The target was an HTH marR-type domain-containing protein from Oceanospirillaceae.

Target sequence: MNHDANPGFLFADIGRLMRQRFQQQLDHSELTYAQARALIYISRYPGSRQVELAELMEIQPITLARLIDLLQQQQLVERRADPRDRRAYRLHTTAAAQNPLQQIRQIGAGIYEQMMDGLDARQRDELASSLVQIRSNLSGSQTPASTHPEPQPI

Starting nanobody, numbered sequentially along the chain: QVQLVESGGGLVQPGGSLRLSCAASGFIDGIDQVAWFRQAPGKEREGVSWLNLDVSRTTYVDSVKDRFTISRHNANNTVYLQMNMLKPEDTAIYYCAAEELLLILGVPLFEYYWGQGTQVTVSS

Here is the predicted structure of the unmutated complex.
Amino acid sequence: MNHDANPGFLFADIGRLMRQRFQQQLDHSELTYAQARALIYISRYPGSRQVELAELMEIQPITLARLIDLLQQQQLVERRADPRDRRAYRLHTTAAAQNPLQQIRQIGAGIYEQMMDGLDARQRDELASSLVQIRSNLSGSQTPASTHPEPQPI
Amino acid sequence: QVQLVESGGGLVQPGGSLRLSCAASGFIDGIDQVAWFRQAPGKEREGVSWLNLDVSRTTYVDSVKDRFTISRHNANNTVYLQMNMLKPEDTAIYYCAAEELLLILGVPLFEYYWGQGTQVTVSS
Repeated sequence: MNHDANPGFLFADIGRLMRQRFQQQLDHSELTYAQARALIYISRYPGSRQVELAELMEIQPITLARLIDLLQQQQLVERRADPRDRRAYRLHTTAAAQNPLQQIRQIGAGIYEQMMDGLDARQRDELASSLVQIRSNLSGSQTPASTHPEPQPI
Repeated sequence: QVQLVESGGGLVQPGGSLRLSCAASGFIDGIDQVAWFRQAPGKEREGVSWLNLDVSRTTYVDSVKDRFTISRHNANNTVYLQMNMLKPEDTAIYYCAAEELLLILGVPLFEYYWGQGTQVTVSS
């Protein structure tokens, strides 16, 4: 029971449980969790180079390359040649990805809703604030502590 | 947190046009996409159009492609849906939604914020 209260163990367990639920809800899909995750990242960061995307996803470039091959075979993503580097490709989702992406987003929204069940608005805000501080501590950046974050254009 | 207010709905004849507006206010820093959804009576809410605010990329479901255009105006936090060549099957309550991608322990989760909706009725 001691590890249930330790934040380090809780982070690991929560991460595993989120991925497990995601995979379970994809059981009737042609996509694995890893493929769905890659598709979301490509959709969020269209035109990214493969190495940049692998870095964002925190996976090995060879692992991402295999996921992209599978997604391209399903016609959900395409590689476009990088005009400045002929050995590099820029990644895009296709129009065919729209319905799968909508389904994946609905799964992710459902899992988030389940996670937050039983937490009121104040508890959710306090959790987010604590997690933002923890991330900041680990990033090593000297991000200014601002009480009023400025709006960003995307 | 984020408040969305739709406007521009109404009654229109088949073949007509309407322009819906979605004005956003509140804490919008984490919003990466805005979408239009619609819900006809007795049916499930369905997505119609999406705008990626980061790169201004737009997507549409096939049933509205080439008839609907999602866009935004700089500086006023307003997203529009221009609806042309309207058909009776486009009759629905239209909702603006803002989507926040949440990367929690590397897992892509999502939260939606919804407006109250605006009625679009296409009839002769």

All structures and outcomes described here were predicted by a model, and none was tested experimentally.

## Design 1: L103V/G106Y

In the nanobody's CDR3, L103 lay against target Y41, and the backbone of G106 formed a hydrogen bond with target R37. With L103V/G106Y, the design ranked far worse than the starting sequence, which remained the reference. The model could not place the variant reliably. A tyrosine may not fit where glycine brought the backbone close to the target, although the shorter side chain at 103 could also have contributed.

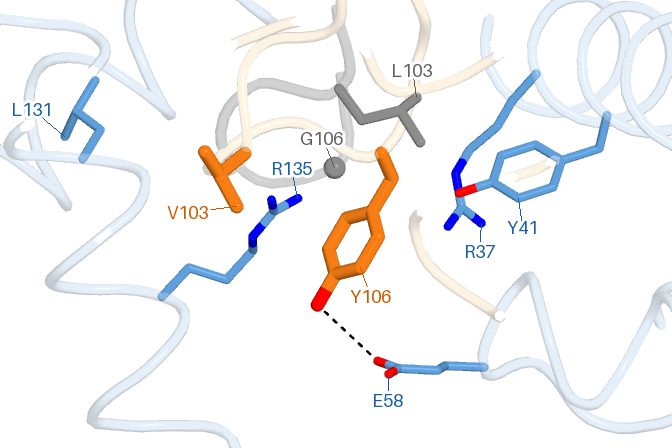
G106Y and L103V are shown with target R37 and Y41, with old side chains in gray, new ones in orange and target residues in blue. In every panel, a dashed line is a polar contact in that particular model; a bond that most other predictions lack is treated as absent in the text.

## Design 2: D32Y/L53W/L102V/Y112M

These mutations spanned all three CDRs. Binder D32 had formed a salt bridge with target R44, while binder L53, L102 and Y112 touched target I154, Y112 and A109, respectively. Predicted binding was greatly reduced, and the reference was kept. No dependable binding geometry emerged, so the loss could not be traced to any one mutation.

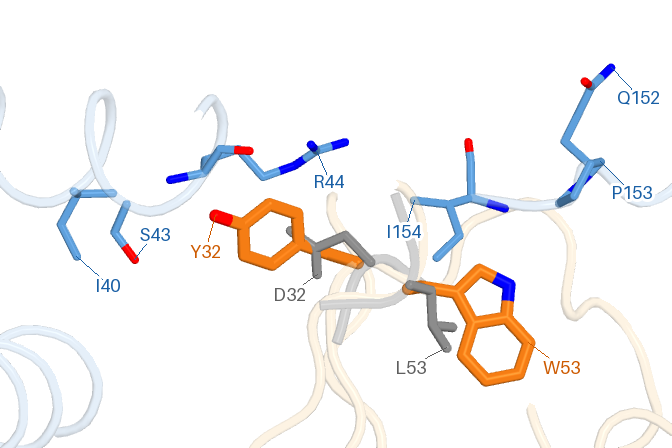
D32Y and L53W, laid onto the earlier design's pose, are shown near target I40, R44 and I154.

## Design 3: V55A

V55A trimmed a CDR2 side chain that rested on target P46. The design ranked better and became the reference. Alanine only grazed P46, so added contact did not explain the gain. A smaller residue may have let CDR2 settle more comfortably beside this target loop.

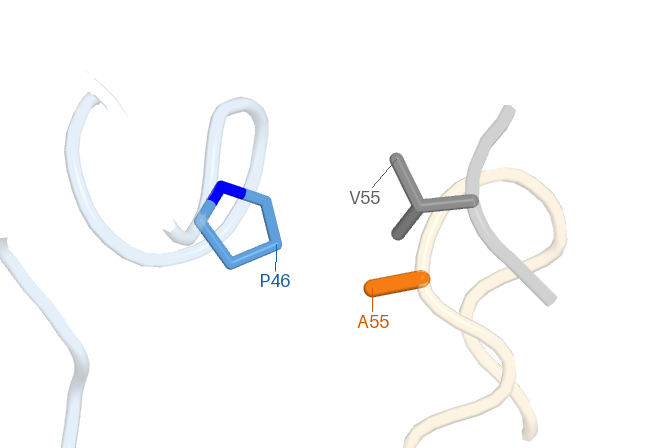
V55A is shown beside target P46.

## Design 4: L103I

The CDR3 leucine lying against target Y41 was exchanged for its isomer. Predicted binding was essentially unchanged, and L103I was not adopted. Isoleucine met the same tyrosine, suggesting that this hydrophobic contact tolerated a shift in side-chain branching.

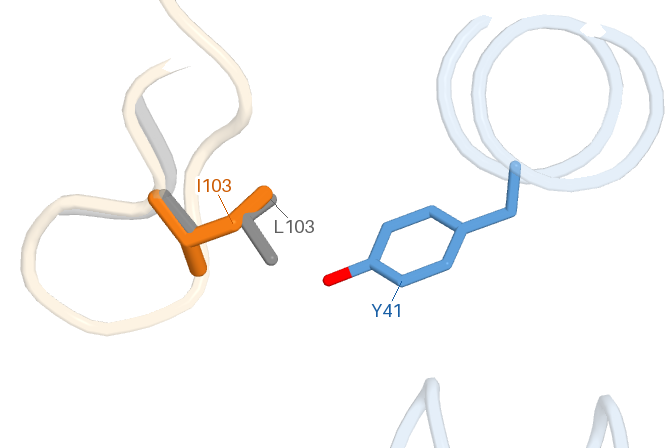
L103I is shown with target Y41.

## Design 5: L102P

L102P put proline into CDR3 where leucine had contacted target Y112. Computed binding fell sharply, and the mutation was discarded. The model found no convincing pose for the complex. Proline restricts the backbone and lacks an amide hydrogen, so it may have distorted the loop as well as removing the leucine contact.

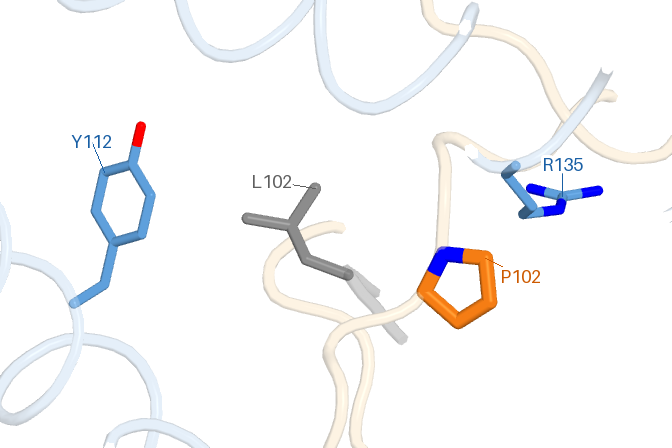
L102P is shown with target Y112 and R135.

## Design 6: E111K

E111K reversed the charge of a CDR3 residue that leaned on target Y112. By the model, this variant was more likely to bind, and it became the reference, with V55A retained. Lysine touched the same tyrosine and gained no salt bridge. A more favorable local charge balance was possible, but the contacts did not reveal the cause.

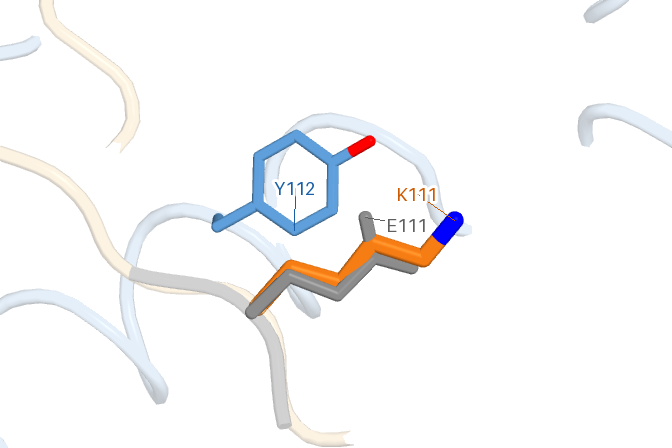
E111K is shown next to target Y112.

## Design 7: I28L/Q33N/R57Y/E100Q

Binder I28 in CDR1 and E100 in CDR3 had no persistent target contacts, while Q33 in CDR1 lay against target R105. In CDR2, R57 formed a hydrogen bond with the backbone of target T93 but sat near the positive charge of target R80. Together, the four mutations improved predicted binding, and all were carried forward.

Y57 now rested on target P46, N33 only brushed target R105, and L28 and Q100 made no lasting contact. Binder D32 moved its salt bridge from target R105 back to R44. Target Q102 gained a hydrogen bond to the backbone of binder G47 and lost contact with binder W50, while binder L105 reached target G15. Relief of charge repulsion at position 57 was a plausible contributor, but no mutation was tested separately.

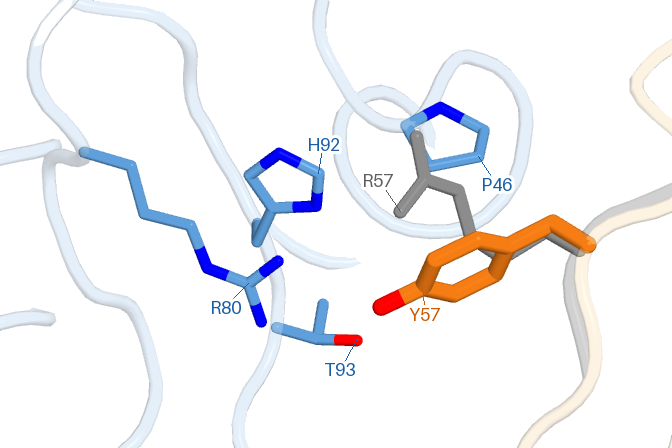
R57Y is shown with target P46, R80, H92 and T93, with the old binder laid onto the new pose.

## Design 8: I104M/F110V

Two hydrophobic CDR3 residues were changed. I104 had contacted target M18, Y112 and M115, and F110 had lain among target I40, R105, G108 and A109. The design ranked worse and was set aside.

M104 kept the same partners. V110 preserved a backbone hydrogen bond with target G108 but no longer packed against it or I40, and contacts outside CDR3 also shifted. Loss of the ring's reach may have mattered, although its effect could not be separated from that of I104M.

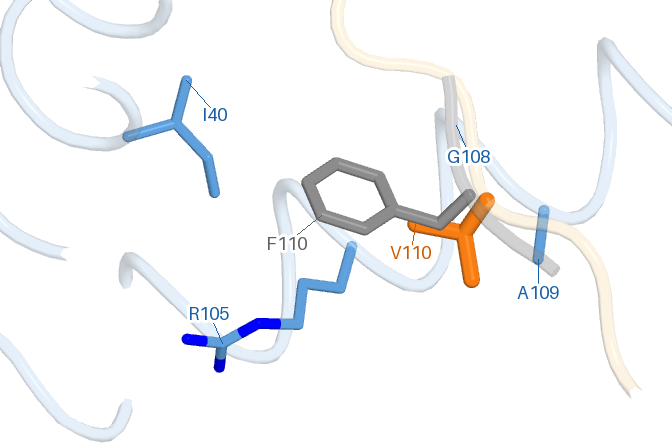
F110V is shown among target I40, R105, G108 and A109.

## Design 9: V107L

V107L added one carbon to a CDR3 side chain nestled among target M18, R19, F22 and Y33. Computed binding went down steeply, so valine stayed. Leucine lost contact with F22. The neighboring binder P108 shifted from target Y33 to F22, and binder L101 picked up target I40. The space between these helical residues probably suited valine closely enough that a longer side chain displaced the loop.

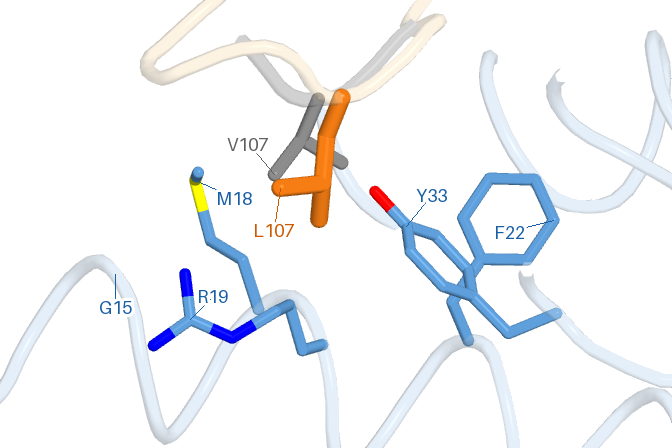
V107L is shown with target M18, R19, F22 and Y33.

## Design 10: D32N

D32N neutralized the CDR1 aspartate that lay against target R44 and formed a salt bridge with it. Predicted binding was reduced, leaving the reference in place. Asparagine still touched R44 but lacked the ionic pairing. Binder Y57 also left target P46, while binder E99 gained packing against target R105. This substitution alone could not establish whether the charge or the accompanying rearrangement mattered.

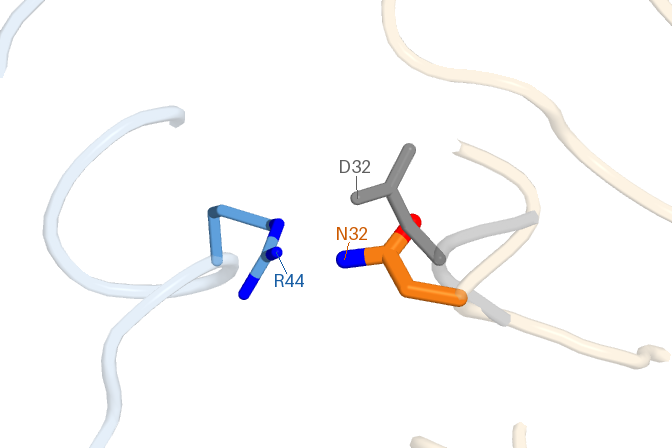
D32N is shown beside target R44.

## Design 11: D32R

D32R placed a positive charge at the same CDR1 position, where aspartate paired with target R44. The design ranked about level with the reference and was not adopted.

R32 packed against R44 despite their like charges. Binder D54 also lost its salt bridge to R44, while binder W50 gained target Q102 and binder Y57 moved from target P46 to A95 and Q98. New packing may have compensated. A negative charge at 32 thus appeared dispensable, and its loss alone did not explain D32N.

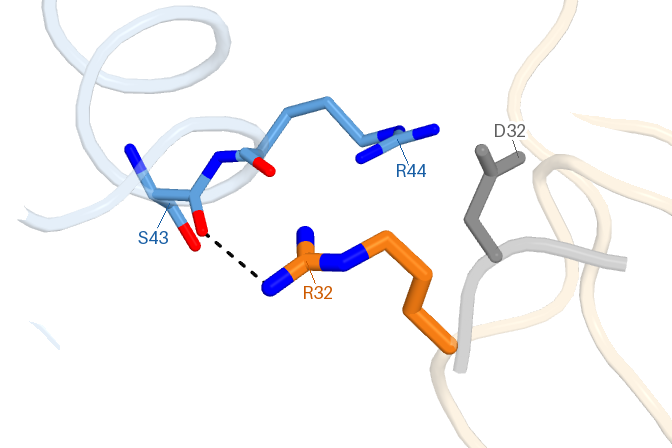
D32R is shown with target S43 and R44.

## Design 12: N52H/T59D

In CDR2, N52 formed a hydrogen bond with the backbone of target R44, and T59 both touched and hydrogen-bonded to target Q98. N52H/T59D left predicted binding about the same, and neither mutation was kept. H52 lost the backbone bond and only skimmed target S43 and R105, whereas D59 preserved both interactions with Q98. A contact gained between binder W50 and target Q102 may have helped offset the loss.

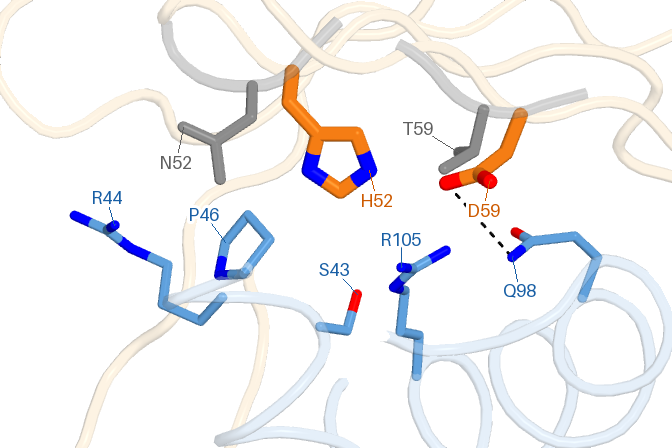
N52H and T59D are shown with target S43, R44, Q98 and R105.

## Design 13: L102I/L103F/V107I/L109P

All four mutations fell in CDR3. L102 and L103 had touched target Y112 and Y41, respectively. V107 had contacted target M18, R19, F22 and Y33, and L109 had reached target M18, F22, G108, I111 and Y112.

By the model, the variant was far less likely to bind, and it was dropped. Its position on the target was too uncertain to assign contacts. Proline in place of the extensively packed L109 was a reasonable suspect, but the other mutations could also have disturbed the fit.

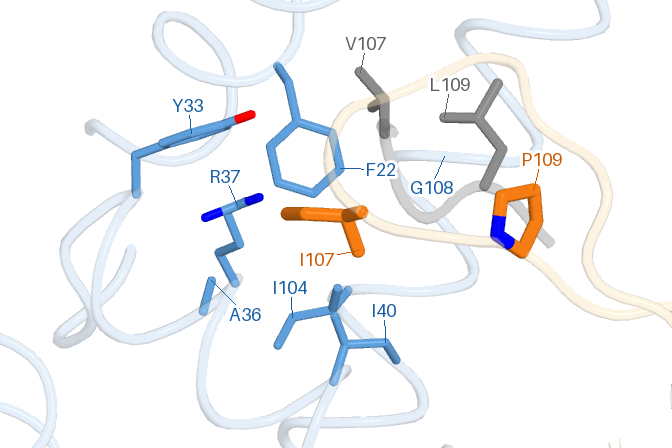
V107I and L109P are shown with target F22, Y33, R37, I40 and G108.

## Design 14: L101K/F110V

This CDR3 pair replaced L101, which rested on target R44, and F110, which contacted target I40, R105, G108 and A109. Computed binding held roughly steady, and the reference was retained.

K101 still touched R44, while V110 kept only R105 and A109. Target R44 lost its interactions with binder D32 but gained a hydrogen bond to the backbone of binder L102. Such adjustments may have balanced the missing ring, though the two mutations' effects were not separated.

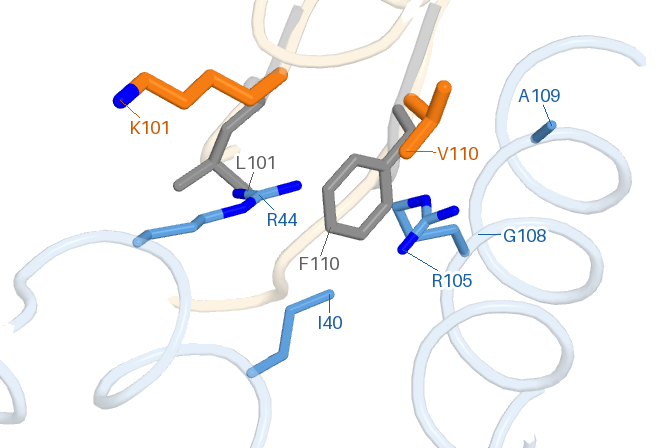
F110V and L101K are shown with target I40, R44, R105, G108 and A109.

## Design 15: Y57N

Y57N substituted a small amide for the CDR2 ring that lay on target P46. The ranking scarcely moved, and tyrosine was kept. N57 still contacted P46, now joined by binder A55. An aromatic ring therefore seemed unnecessary at this position.

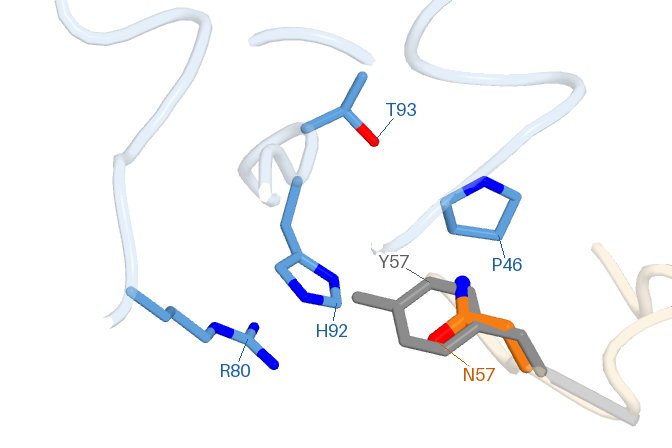
Y57N is shown with target P46, R80, H92 and T93.

## Design 16: F110L

F110L changed only the CDR3 phenylalanine lying among target I40, R105, G108 and A109. The mutation was expected to hurt binding and was not carried forward.

Leucine retained the backbone hydrogen bond with G108 but packed only against R105 and A109. Among other shifts, the salt bridge between binder D54 and target R44 disappeared. The larger, flat ring probably spanned the gap between the target's helices better than leucine did.

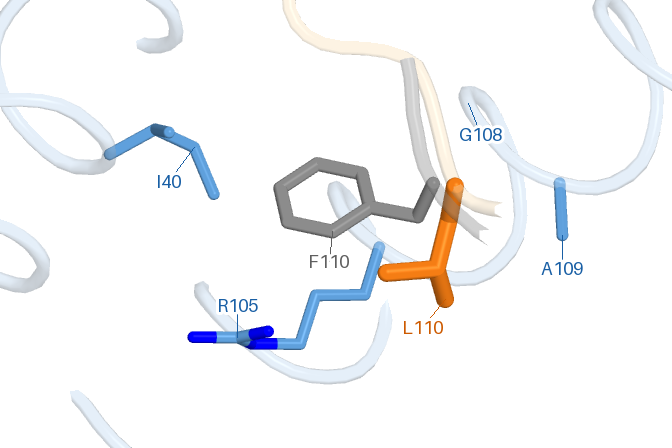
F110L is shown among target I40, R105, G108 and A109.

## Design 17: S56D/T58P

Neither S56 nor T58 in CDR2 made sustained contact with the target. With S56D/T58P, computed binding went up, and the design became the reference.

The new residues also stayed off the target, but binder N52 and A55 gained packing against target P46, and binder W50 against target Q102. The pair probably acted indirectly through the shape of CDR2, perhaps with proline restricting the backbone, although neither mutation was tested alone.

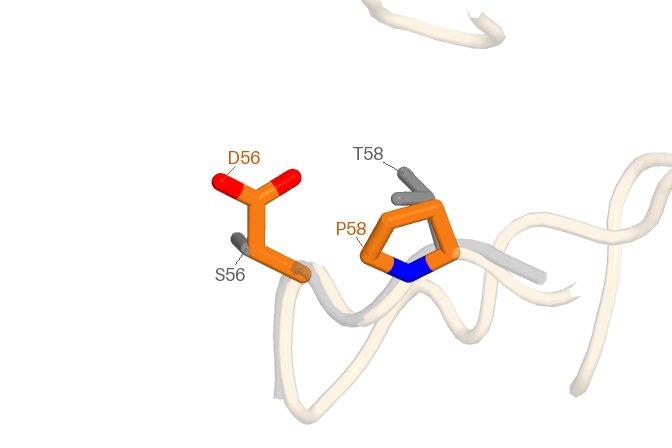
S56D and T58P are shown with no target residue close enough to be drawn.

## The resulting nanobody

Design 17 was the best overall. It carried I28L/Q33N/V55A/S56D/R57Y/T58P/E100Q/E111K and ranked far better than the starting nanobody, with a confidently predicted interface.

Final sequence: QVQLVESGGGLVQPGGSLRLSCAASGFLDGIDNVAWFRQAPGKEREGVSWLNLDADYPTYVDSVKDRFTISRHNANNTVYLQMNMLKPEDTAIYYCAAEQLLLILGVPLFKYYWGQGTQVTVSS

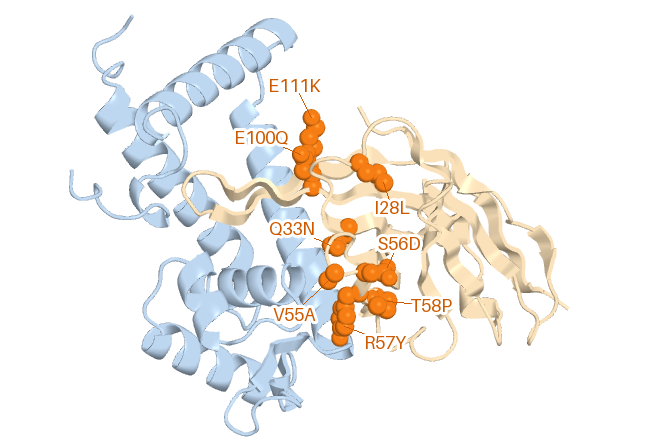
The whole final complex is shown with the target in pale blue, the binder in pale orange and side chains that differ from the start as orange spheres.

## What the predictions favored

The predictions favored a hydrophobic CDR3 fitted closely against the target's helices. Binder I104, L105, V107 and L109 surrounded target M18, while binder L102, L103 and P108 met target Y112, Y41 and Y33, respectively. Compact valine was strongly preferred to leucine at 107, and phenylalanine was preferred to leucine at 110. Position 103 accepted either leucine or isoleucine, and lysine outranked glutamate at 111.

Polar contacts bordered this core. Binder D32 and D54 paired with target R44, binder E99 with target R105, and binder T59 with target Q98, although not every salt bridge appeared essential. Near target P46, the model favored a small residue at binder position 55 and the D56/P58 pair. Either tyrosine or asparagine served at 57, where the final tyrosine also hydrogen-bonded to target R80 and H92.

The predictions argued against proline at binder position 102, leucine at 107 or 110, and asparagine at 32. Tyrosine at 106 and proline at 109 were also suspect, though tested only in combinations. Overall, they favored preserving the hydrophobic residues and glycine of CDR3 while adjusting size, charge and loop shape around them.